Engineer: The target is the ATP synthase epsilon chain: MAELNVDLVAADRKVWSGAAREVSAPSADGQIGILAGHTPLLAVLRPGTVKVSTAPGQVAVEARVTGGFVSVDGDVVTIVVDGIDEPSEAAHA

The starting nanobody, numbered sequentially along its chain, is: ELQLVESGGGLVQAGGSLTVSCAASGFTFSDYAMGWSRQAPGKERELVAGIFSSGSTNYADTVKGRFTISRDNAKNTLYLQMNSLKPEDTAMYYCARLRKIGGVSYAEPDYWGQGTQVTVSG

In silico complex, binder last:
Amino acid sequence: MAELNVDLVAADRKVWSGAAREVSAPSADGQIGILAGHTPLLAVLRPGTVKVSTAPGQVAVEARVTGGFVSVDGDVVTIVVDGIDEPSEAAHA
Amino acid sequence: ELQLVESGGGLVQAGGSLTVSCAASGFTFSDYAMGWSRQAPGKERELVAGIFSSGSTNYADTVKGRFTISRDNAKNTLYLQMNSLKPEDTAMYYCARLRKIGGVSYAEPDYWGQGTQVTVSG
Repeated sequence: MAELNVDLVAADRKVWSGAAREVSAPSADGQIGILAGHTPLLAVLRPGTVKVSTAPGQVAVEARVTGGFVSVDGDVVTIVVDGIDEPSEAAHA
Repeated sequence: ELQLVESGGGLVQAGGSLTVSCAASGFTFSDYAMGWSRQAPGKERELVAGIFSSGSTNYADTVKGRFTISRDNAKNTLYLQMNSLKPEDTAMYYCARLRKIGGVSYAEPDYWGQGTQVTVSG
């Protein structure tokens, strides 16, 4: 099966890096799914959920992001996020 | 005092159905991905179903099409509906909280409950 090489990065860290089957990202035009063989793409992200799947139906990582961009070319996917929404941990206090 | 308490296990005939549930406390349930792991005698514990905060699900190939994971965030409860049960599904079933680091959820359990036994005769 063909695969993607994915880097998911935030300003302060690399969130996830590795081989994947699919990336789902919240583009300005809607949630998009990226598989191997996807045509070149550069898209702005809206607030929403980024998912990286390592196999069909096997989501490995999920993050709610505030924005950013995704770049796809030649099965290399780079997702640069402006920020990651952290669930309110103060709700435990 | 994170707690995951499973219930609903029991003995069921092959081809039958069973629902197990998990009551969660000590953390904000709706913020975490959750899952079900199982451990059969002599086998390693394996994640068979997961559900993320977004509602995205995943299933091991061995249960796909037969098992359905769901959650009720208002009740802090996780469910696993098991249909078309086979003797090979006999195992201790564990409610699992999936790892979250820096707001990012991963499909990797980091906490388990005590488990509930499911035994499929046939």

Analyst: Every structure and binding outcome here comes from prediction, not measurement.

Engineer: Explain what Phe52Arg, in the binder's CDR2, does to binding.

Analyst: It is predicted to impair binding severely, so the starting design remains the running best. Phe52 rests against the target's Val59 and Glu62, whereas the arginine variant has no reliable bound arrangement. A flexible, charged side chain is probably a poor substitute for a ring lying against this strand.

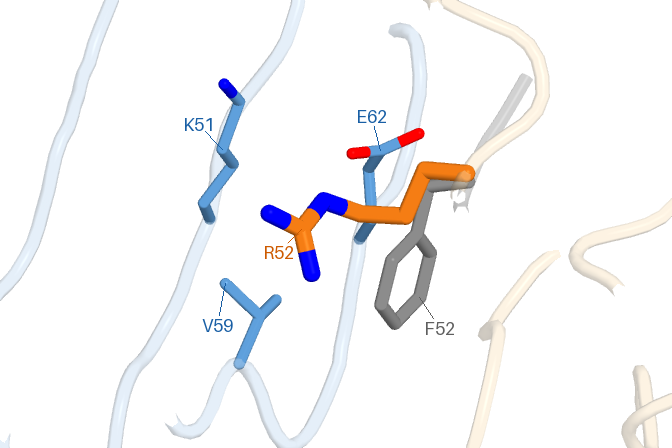
Phe52Arg is overlaid on the earlier pose, with the old side chain gray, the new one orange and target Lys51, Val59 and Glu62 blue. Only one of the repeated predictions is pictured each time, with dashes for its possible hydrogen bonds; the text follows the consensus of the predictions, so the two can differ.

Engineer: Should the Thr28Ser variant, in CDR1, bind worse than the running best?

Analyst: No, it is expected to bind about the same, and the swap is not kept. Thr28 has no stable contact here, and serine only grazes the target's Glu89. Removing a methyl group at this edge seems to matter little.

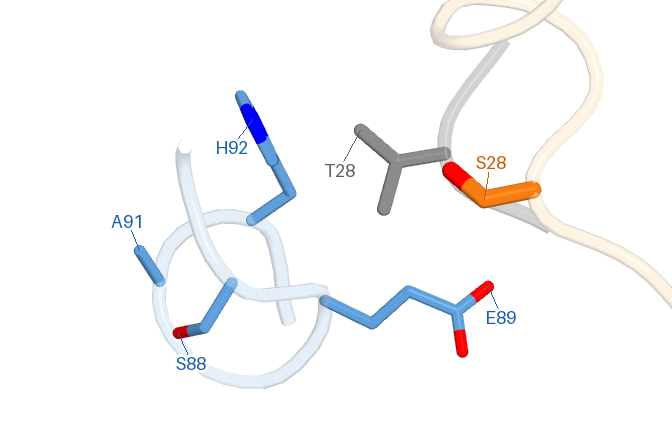
Thr28Ser is shown with target Ser88, Glu89, Ala91 and His92.

Engineer: If the Lys100Ser variant, in CDR3, were made, would it lose grip on the target?

Analyst: No, its predicted grip tightens, and it becomes the running best. Either residue only brushes the target's Pro87, and the gains appear in CDR1. Binder Asp31 now hydrogen-bonds to the backbone of target Ser88, while binder Tyr32 lies against target Pro87 and hydrogen-bonds to Glu89. The shorter side chain may give CDR1 room to settle on this target loop.

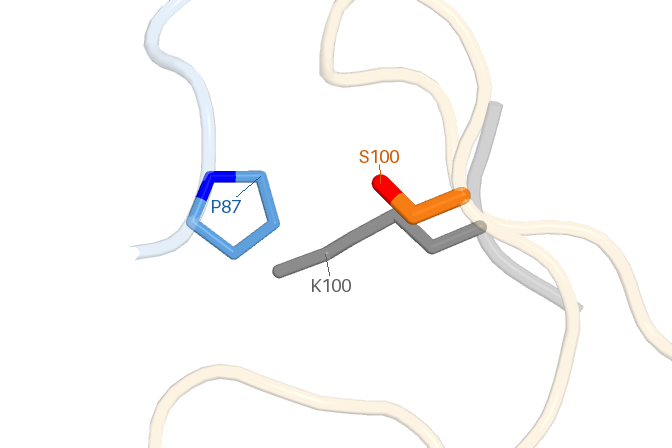
Lys100Ser is shown beside target Pro87.

Engineer: How does binding shift, if at all, with Ser100Leu at that same position?

Analyst: It shifts downward in the prediction, so serine stays. Leucine also just brushes the target's Pro87, but the contacts newly gained by binder Asp31 and Tyr32 disappear. Since charged lysine and nonpolar leucine both trail serine, size looks more important here than charge.

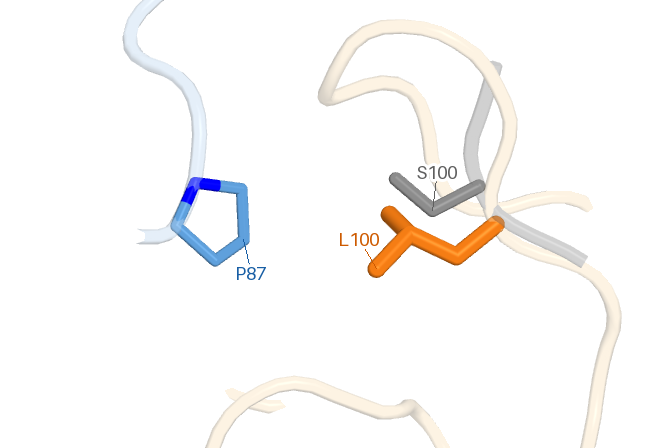
Ser100Leu is shown beside target Pro87.

Engineer: How is the thermodynamic favourability of binding affected by Ser56Arg, in CDR2?

Analyst: Computed favourability drops steeply, and the swap is rejected. Ser56 hydrogen-bonds to the target's Lys51 and Glu62 and sits against Val59. With arginine, no credible complex emerges. Although it could in principle pair with the glutamate, it probably crowds the site and brings positive charge too near the lysine.

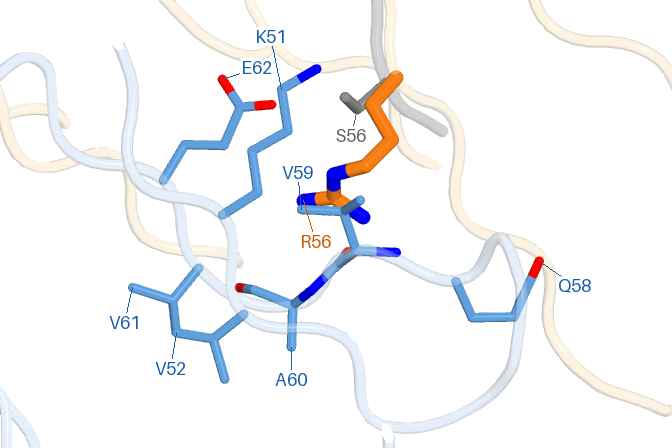
Ser56Arg is overlaid on the earlier pose near target Lys51, Val59 and Glu62.

Engineer: Does Gly102Tyr, in CDR3, confer improved recognition of the target?

Analyst: No, predicted recognition becomes far worse, so glycine stays. Glycine lightly touches the target's Arg13, Ile84 and Glu86. Tyrosine hydrogen-bonds to target Arg13 and the Val15 backbone, and presses against Val15, Trp16 and Val61. But the binder moves. Its Thr57 gains a bond to the target's Gly57 backbone and its Ile101 meets target Ala63 and Ile84, while its Asp31, Phe52 and Val104 lose their contacts with target Ser88, Ala60 and Val15, respectively. The new contacts apparently fail to repay that displacement.

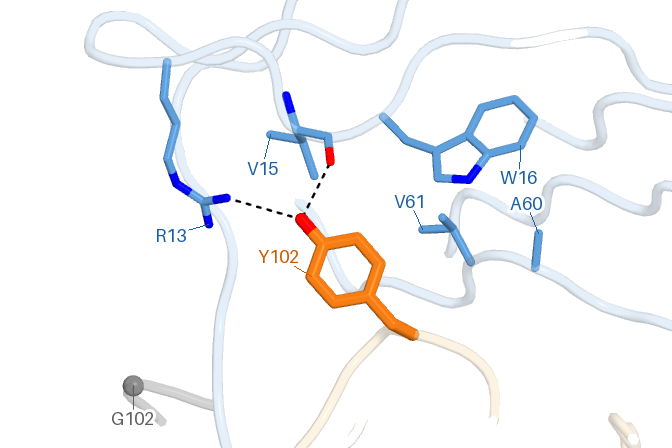
Gly102Tyr is shown near target Arg13, Val15, Trp16 and Val61, with the old binder overlaid on the new pose.

Engineer: Explain what Phe52Lys does to binding.

Analyst: It greatly impairs modelled binding and is not kept. In the running best, binder Phe52 covers the target strand from Val59 through Glu62, and the lysine variant finds no dependable placement. As with arginine, a possible attraction to the glutamate seems unable to replace the ring's broad packing.

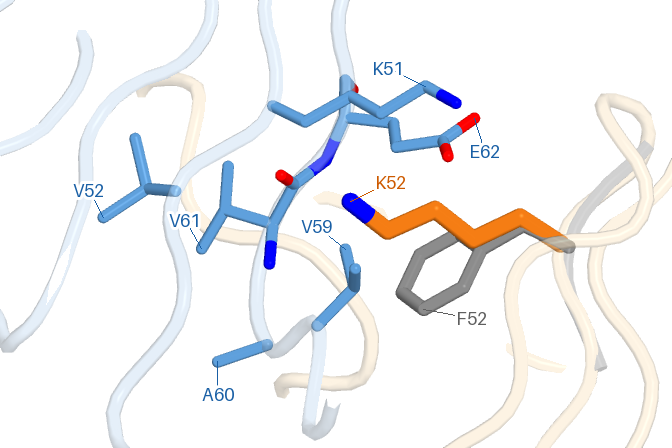
Phe52Lys is overlaid on the earlier pose near target Lys51 and Val59 through Glu62.

Engineer: In deciding what to keep, should we expect Ser105Pro, in CDR3, to bind worse than the running best?

Analyst: Yes, it is predicted to be far worse, so we keep serine. Binder Ser105 pairs backbone to backbone with the target's Glu62, and the proline variant has no convincing docked position. Proline lacks an amide hydrogen and restricts backbone shape, either of which could spoil that pairing.

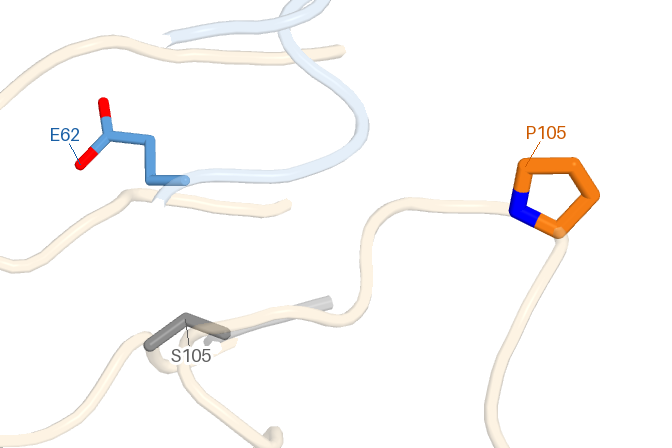
Ser105Pro is overlaid on the earlier pose beside target Glu62.

Engineer: Would the Gly103Trp variant, also in CDR3, lose grip?

Analyst: Yes, its modelled grip loosens greatly, and it is set aside. Glycine skims the target's Glu62, Ala63 and Ile84 through Pro87, while tryptophan merely grazes Ala60 in a shifted complex. Binder Arg99 gains a salt bridge to target Glu86, but binder Ser105, Asp31 and Phe52 lose their contacts with target Glu62, Ser88 and Ala60, respectively. There is probably no room for so large a ring where the glycine lies.

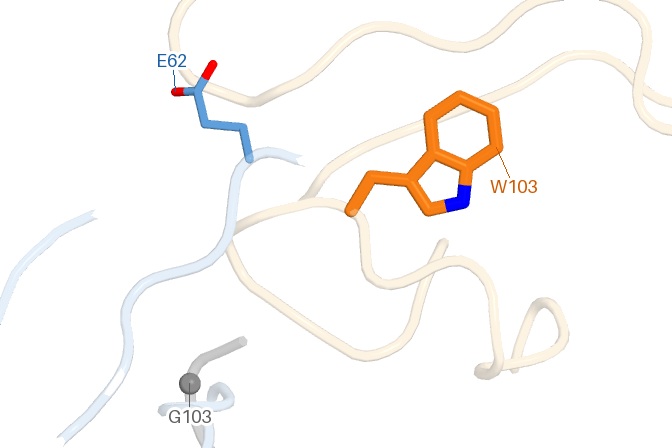
Gly103Trp is shown with target Glu62, with the old binder overlaid on the new pose.

Engineer: Can you tell me how binding shifts, if at all, with the neighbouring swap Val104Leu?

Analyst: Predicted binding hardly shifts, so valine stays. Valine nestles against the target's Val15 and Ile84, whereas leucine reaches Leu8, Val15, Trp16, Val61 and Ala63. This hydrophobic patch seems to accept either side chain, and touching more of it brings no evident advantage.

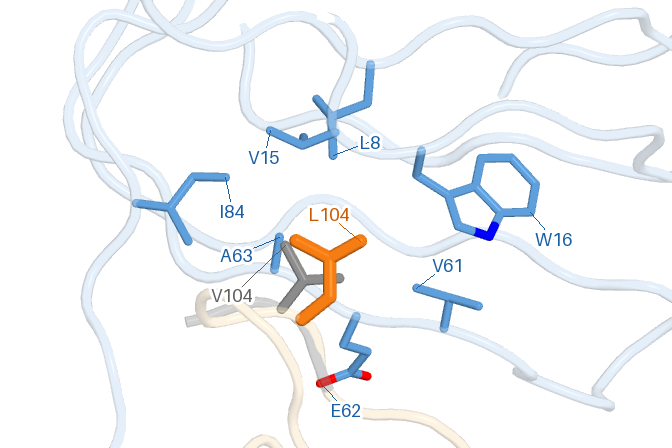
Val104Leu is shown among target Leu8, Val15, Trp16, Val61, Ala63 and Ile84.

Engineer: How does Tyr32Ser, in CDR1, affect the favourability of binding?

Analyst: Computed favourability goes down, and tyrosine is retained. Its ring lies along the target's Pro87, Ser88 and Glu89, and it hydrogen-bonds to that glutamate. Serine makes no lasting contact, presumably because it cannot reach. Binder Asp31 also loses its bond to target Ser88, and binder Phe52 loses target Ala60 and Val61, suggesting that the tyrosine steadies the wider interface.

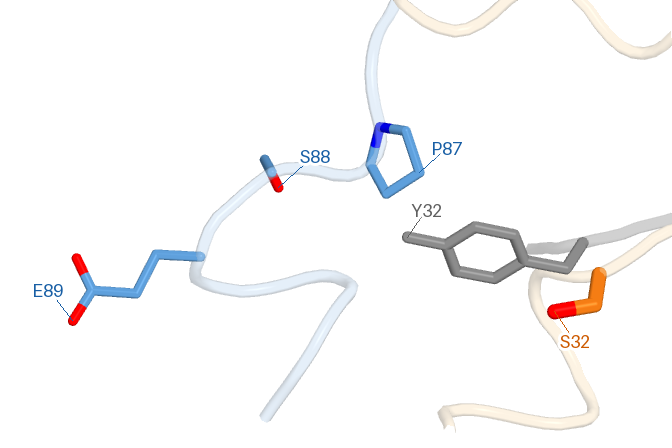
Tyr32Ser is shown with target Pro87, Ser88 and Glu89.

Engineer: Does Tyr106Phe, in CDR3, improve recognition?

Analyst: No, predicted recognition worsens sharply, and the swap is dropped. Tyrosine hydrogen-bonds to the target's Val15 backbone and leans on Trp16 and Val61, while phenylalanine holds no stable contact. The binder repositions, gaining bonds from its Thr28 to target Glu89 and its Thr57 to target Gly57, but losing the pairing of its Ser105 with target Glu62. Its Asp31 and Phe52 also lose contacts. The hydroxyl may help locate the ring, and CDR3 with it.

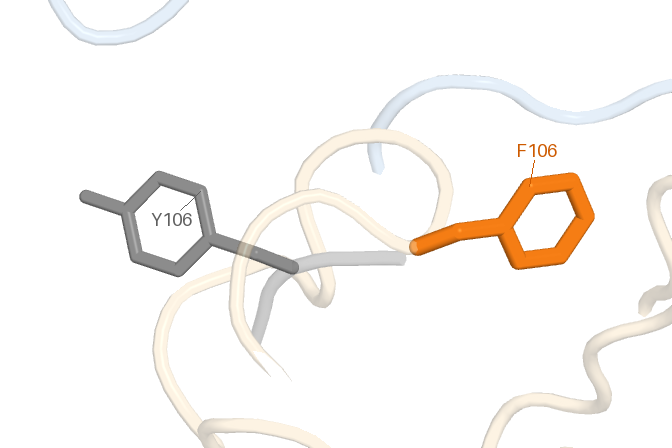
Tyr106Phe is shown with the old binder overlaid on the new pose and no target residue near enough to draw.

Engineer: Explain what Gly102Asn does to binding.

Analyst: It enhances predicted binding and joins Ser100 in the running best. Asparagine keeps glycine's light touches on the target's Arg13, Ile84 and Glu86, and also brushes Val15. Binder Thr28 gains a hydrogen bond to the target's Ser88 backbone, while binder Val104 loses its packing against target Val15. A modest polar side chain seems to fit where tyrosine does not, though these contacts do not clearly explain the gain.

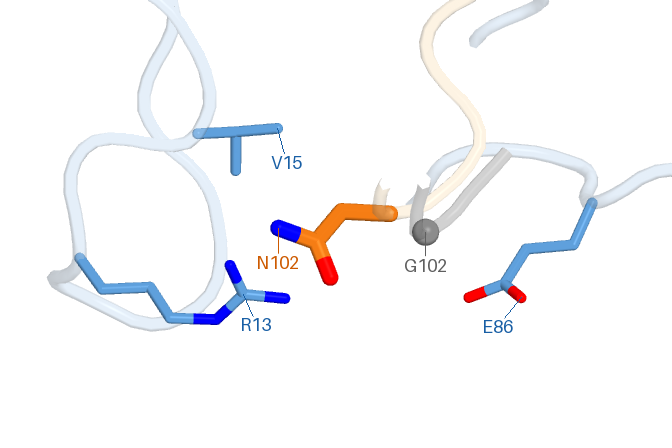
Gly102Asn is shown with target Arg13, Val15 and Glu86.

Engineer: Should the Ser56Asn variant bind worse than this running best?

Analyst: Yes, it is expected to bind far worse, so serine remains. Asparagine preserves the packing against target Val59 and the hydrogen bond to Glu62, but lacks the bond to Lys51. Together with the arginine result, this suggests that the site needs a small side chain able to bridge both charged residues.

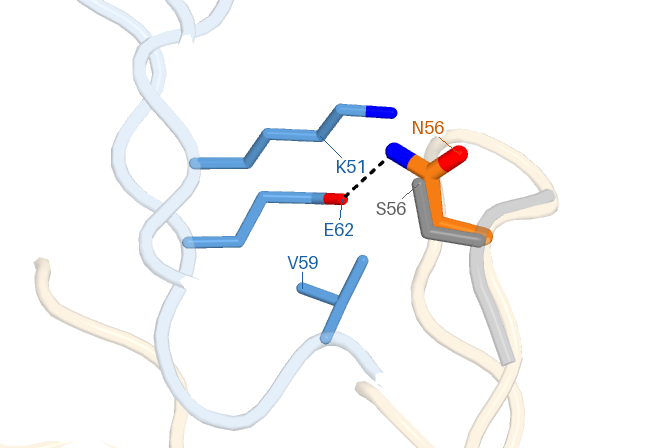
Ser56Asn is shown with target Lys51, Val59 and Glu62.

Engineer: If the Thr28Pro variant were made, would it lose grip?

Analyst: Yes, its computed grip loosens a great deal, and it is rejected. Binder Thr28 now hydrogen-bonds to the backbone of target Ser88 and Ala90 and rests against Ser88. Proline only skims Ser88 and Glu89. Binder Asp31 also loses its bond to target Ser88, and binder Arg97 its salt bridge to target Glu89. Proline's rigidity may distort CDR1 and unsettle the contacts around it.

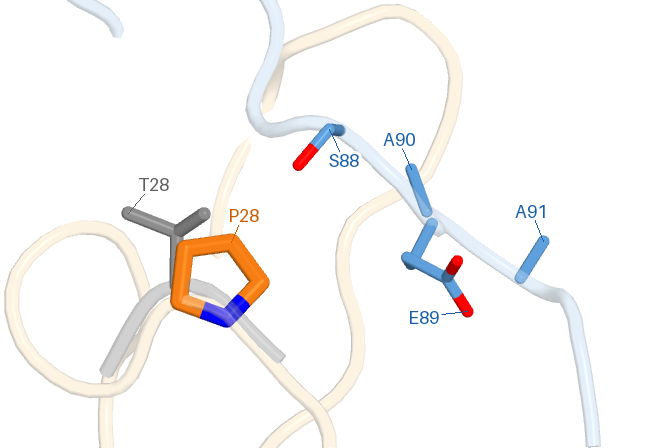
Thr28Pro is shown with target Ser88, Glu89, Ala90 and Ala91.

Engineer: How does binding shift, if at all, with Thr28Met?

Analyst: It stays about level in the prediction, and threonine remains. Methionine still lies against the target's Ser88 but gives up the hydrogen bonds to Ser88 and Ala90. Those bonds therefore look dispensable or replaceable, which supports backbone shape as the explanation for proline's penalty.

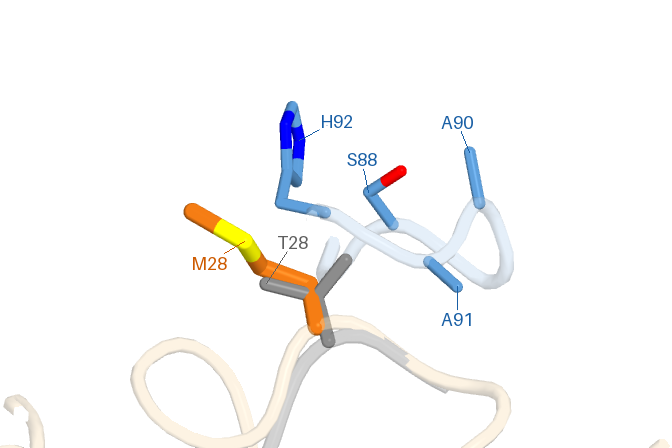
Thr28Met is shown with target Ser88, Ala90, Ala91 and His92.

Engineer: How is the favourability of binding affected by Asn58Tyr, in CDR2?

Analyst: It is predicted to fall, so asparagine is kept. Asn58 hydrogen-bonds to the target's Val59 backbone, whereas tyrosine makes only glancing contact with Gln58 and Val59. Binder Ala107 gains packing against target Ala60, but that apparently does not offset losing a polar partner for the strand.

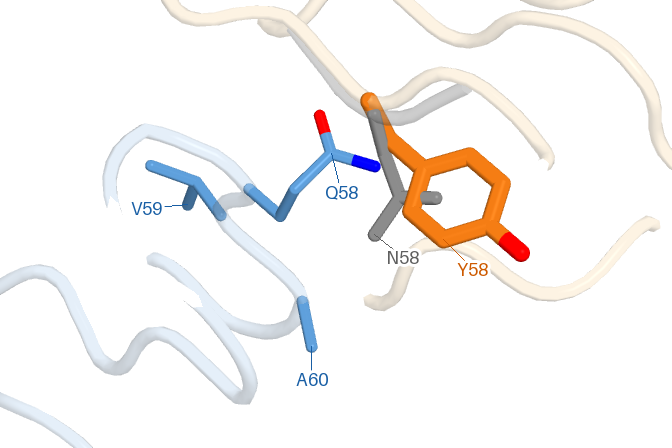
Asn58Tyr is shown with target Gln58, Val59 and Ala60.

Engineer: Does Ser56Leu confer improved recognition?

Analyst: No, modelled recognition is much worse, and serine stays. In place of serine's bonds to target Lys51 and Glu62 and its contact with Val59, there is no trustworthy complex to inspect. Leucine's bulkier side chain cannot hydrogen-bond, so the result fits a need for something small and polar.

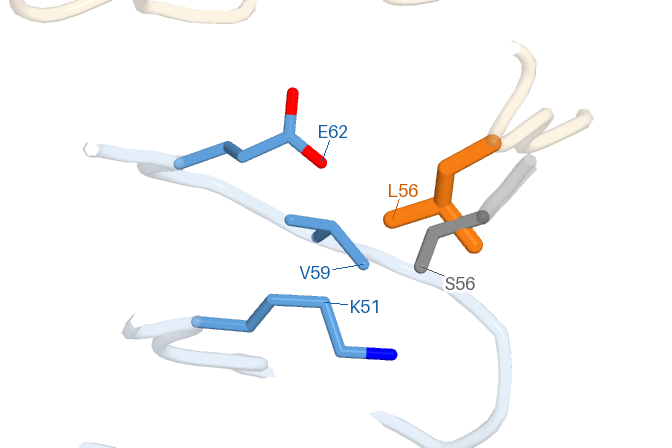
Ser56Leu is overlaid on the earlier pose near target Lys51, Val59 and Glu62.

Engineer: Explain what Phe52Met does to binding.

Analyst: It severely impairs predicted binding and is not adopted. Phenylalanine spans the target's Val59 through Glu62, while the methionine variant cannot be placed reliably. Methionine is hydrophobic and uncharged, so charge alone cannot explain the losses at this position. Like arginine and lysine, it lacks the flat, rigid ring that this strand seems to favour.

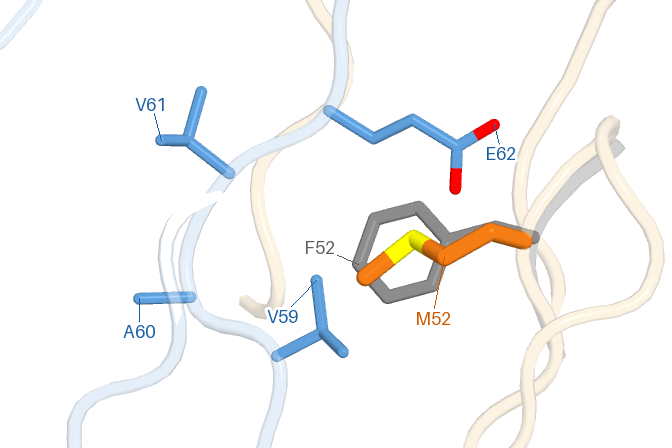
Phe52Met is overlaid on the earlier pose near target Val59, Ala60, Val61 and Glu62.

Engineer: Which design comes out best overall?

Analyst: It is Lys100Ser+Gly102Asn, predicted to bind far better than the start, with moderate confidence in its modelled interface. Its sequence is: ELQLVESGGGLVQAGGSLTVSCAASGFTFSDYAMGWSRQAPGKERELVAGIFSSGSTNYADTVKGRFTISRDNAKNTLYLQMNSLKPEDTAMYYCARLRSINGVSYAEPDYWGQGTQVTVSG

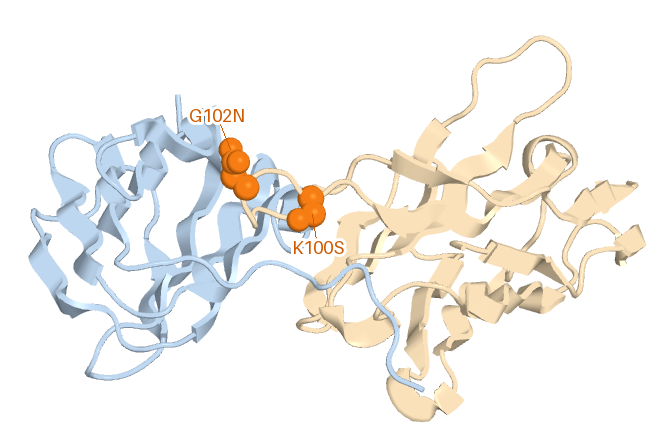
The whole final complex shows the target in pale blue and the binder in pale orange, with the Lys100Ser+Gly102Asn side chains as orange spheres.

Engineer: What does this target want from a binder?

Analyst: The predictions favour holding both the target's Gln58 to Glu62 strand and its Pro87 to Ala90 loop. Along the strand, they favour an aromatic ring at binder position 52, a small hydroxyl side chain at 56 bridging target Lys51 and Glu62, and an amide at binder position 58. Binder Ser105 and Ala107 supply backbone pairing, and binder Tyr106 rests on target Trp16 and Val61. Its hydroxyl appears worth keeping, although its bond to target Val15 is not evident in the final model.

At the loop, the binder's Asp31, Tyr32 and Arg97 supply hydrogen bonds, packing and a salt bridge. In CDR3, the predictions prefer a small serine at 100, a modest polar asparagine at 102 and glycine at 103. There is some freedom at binder position 104, which accepts leucine, and at 28, which accepts serine or methionine.

They disfavour proline at binder positions 28 and 105, large rings at 58, 102 and 103, longer side chains at 56 and 100, and removing the rings at 32 and 52. In these models, extra contacts that come with a displaced binder are a poor trade.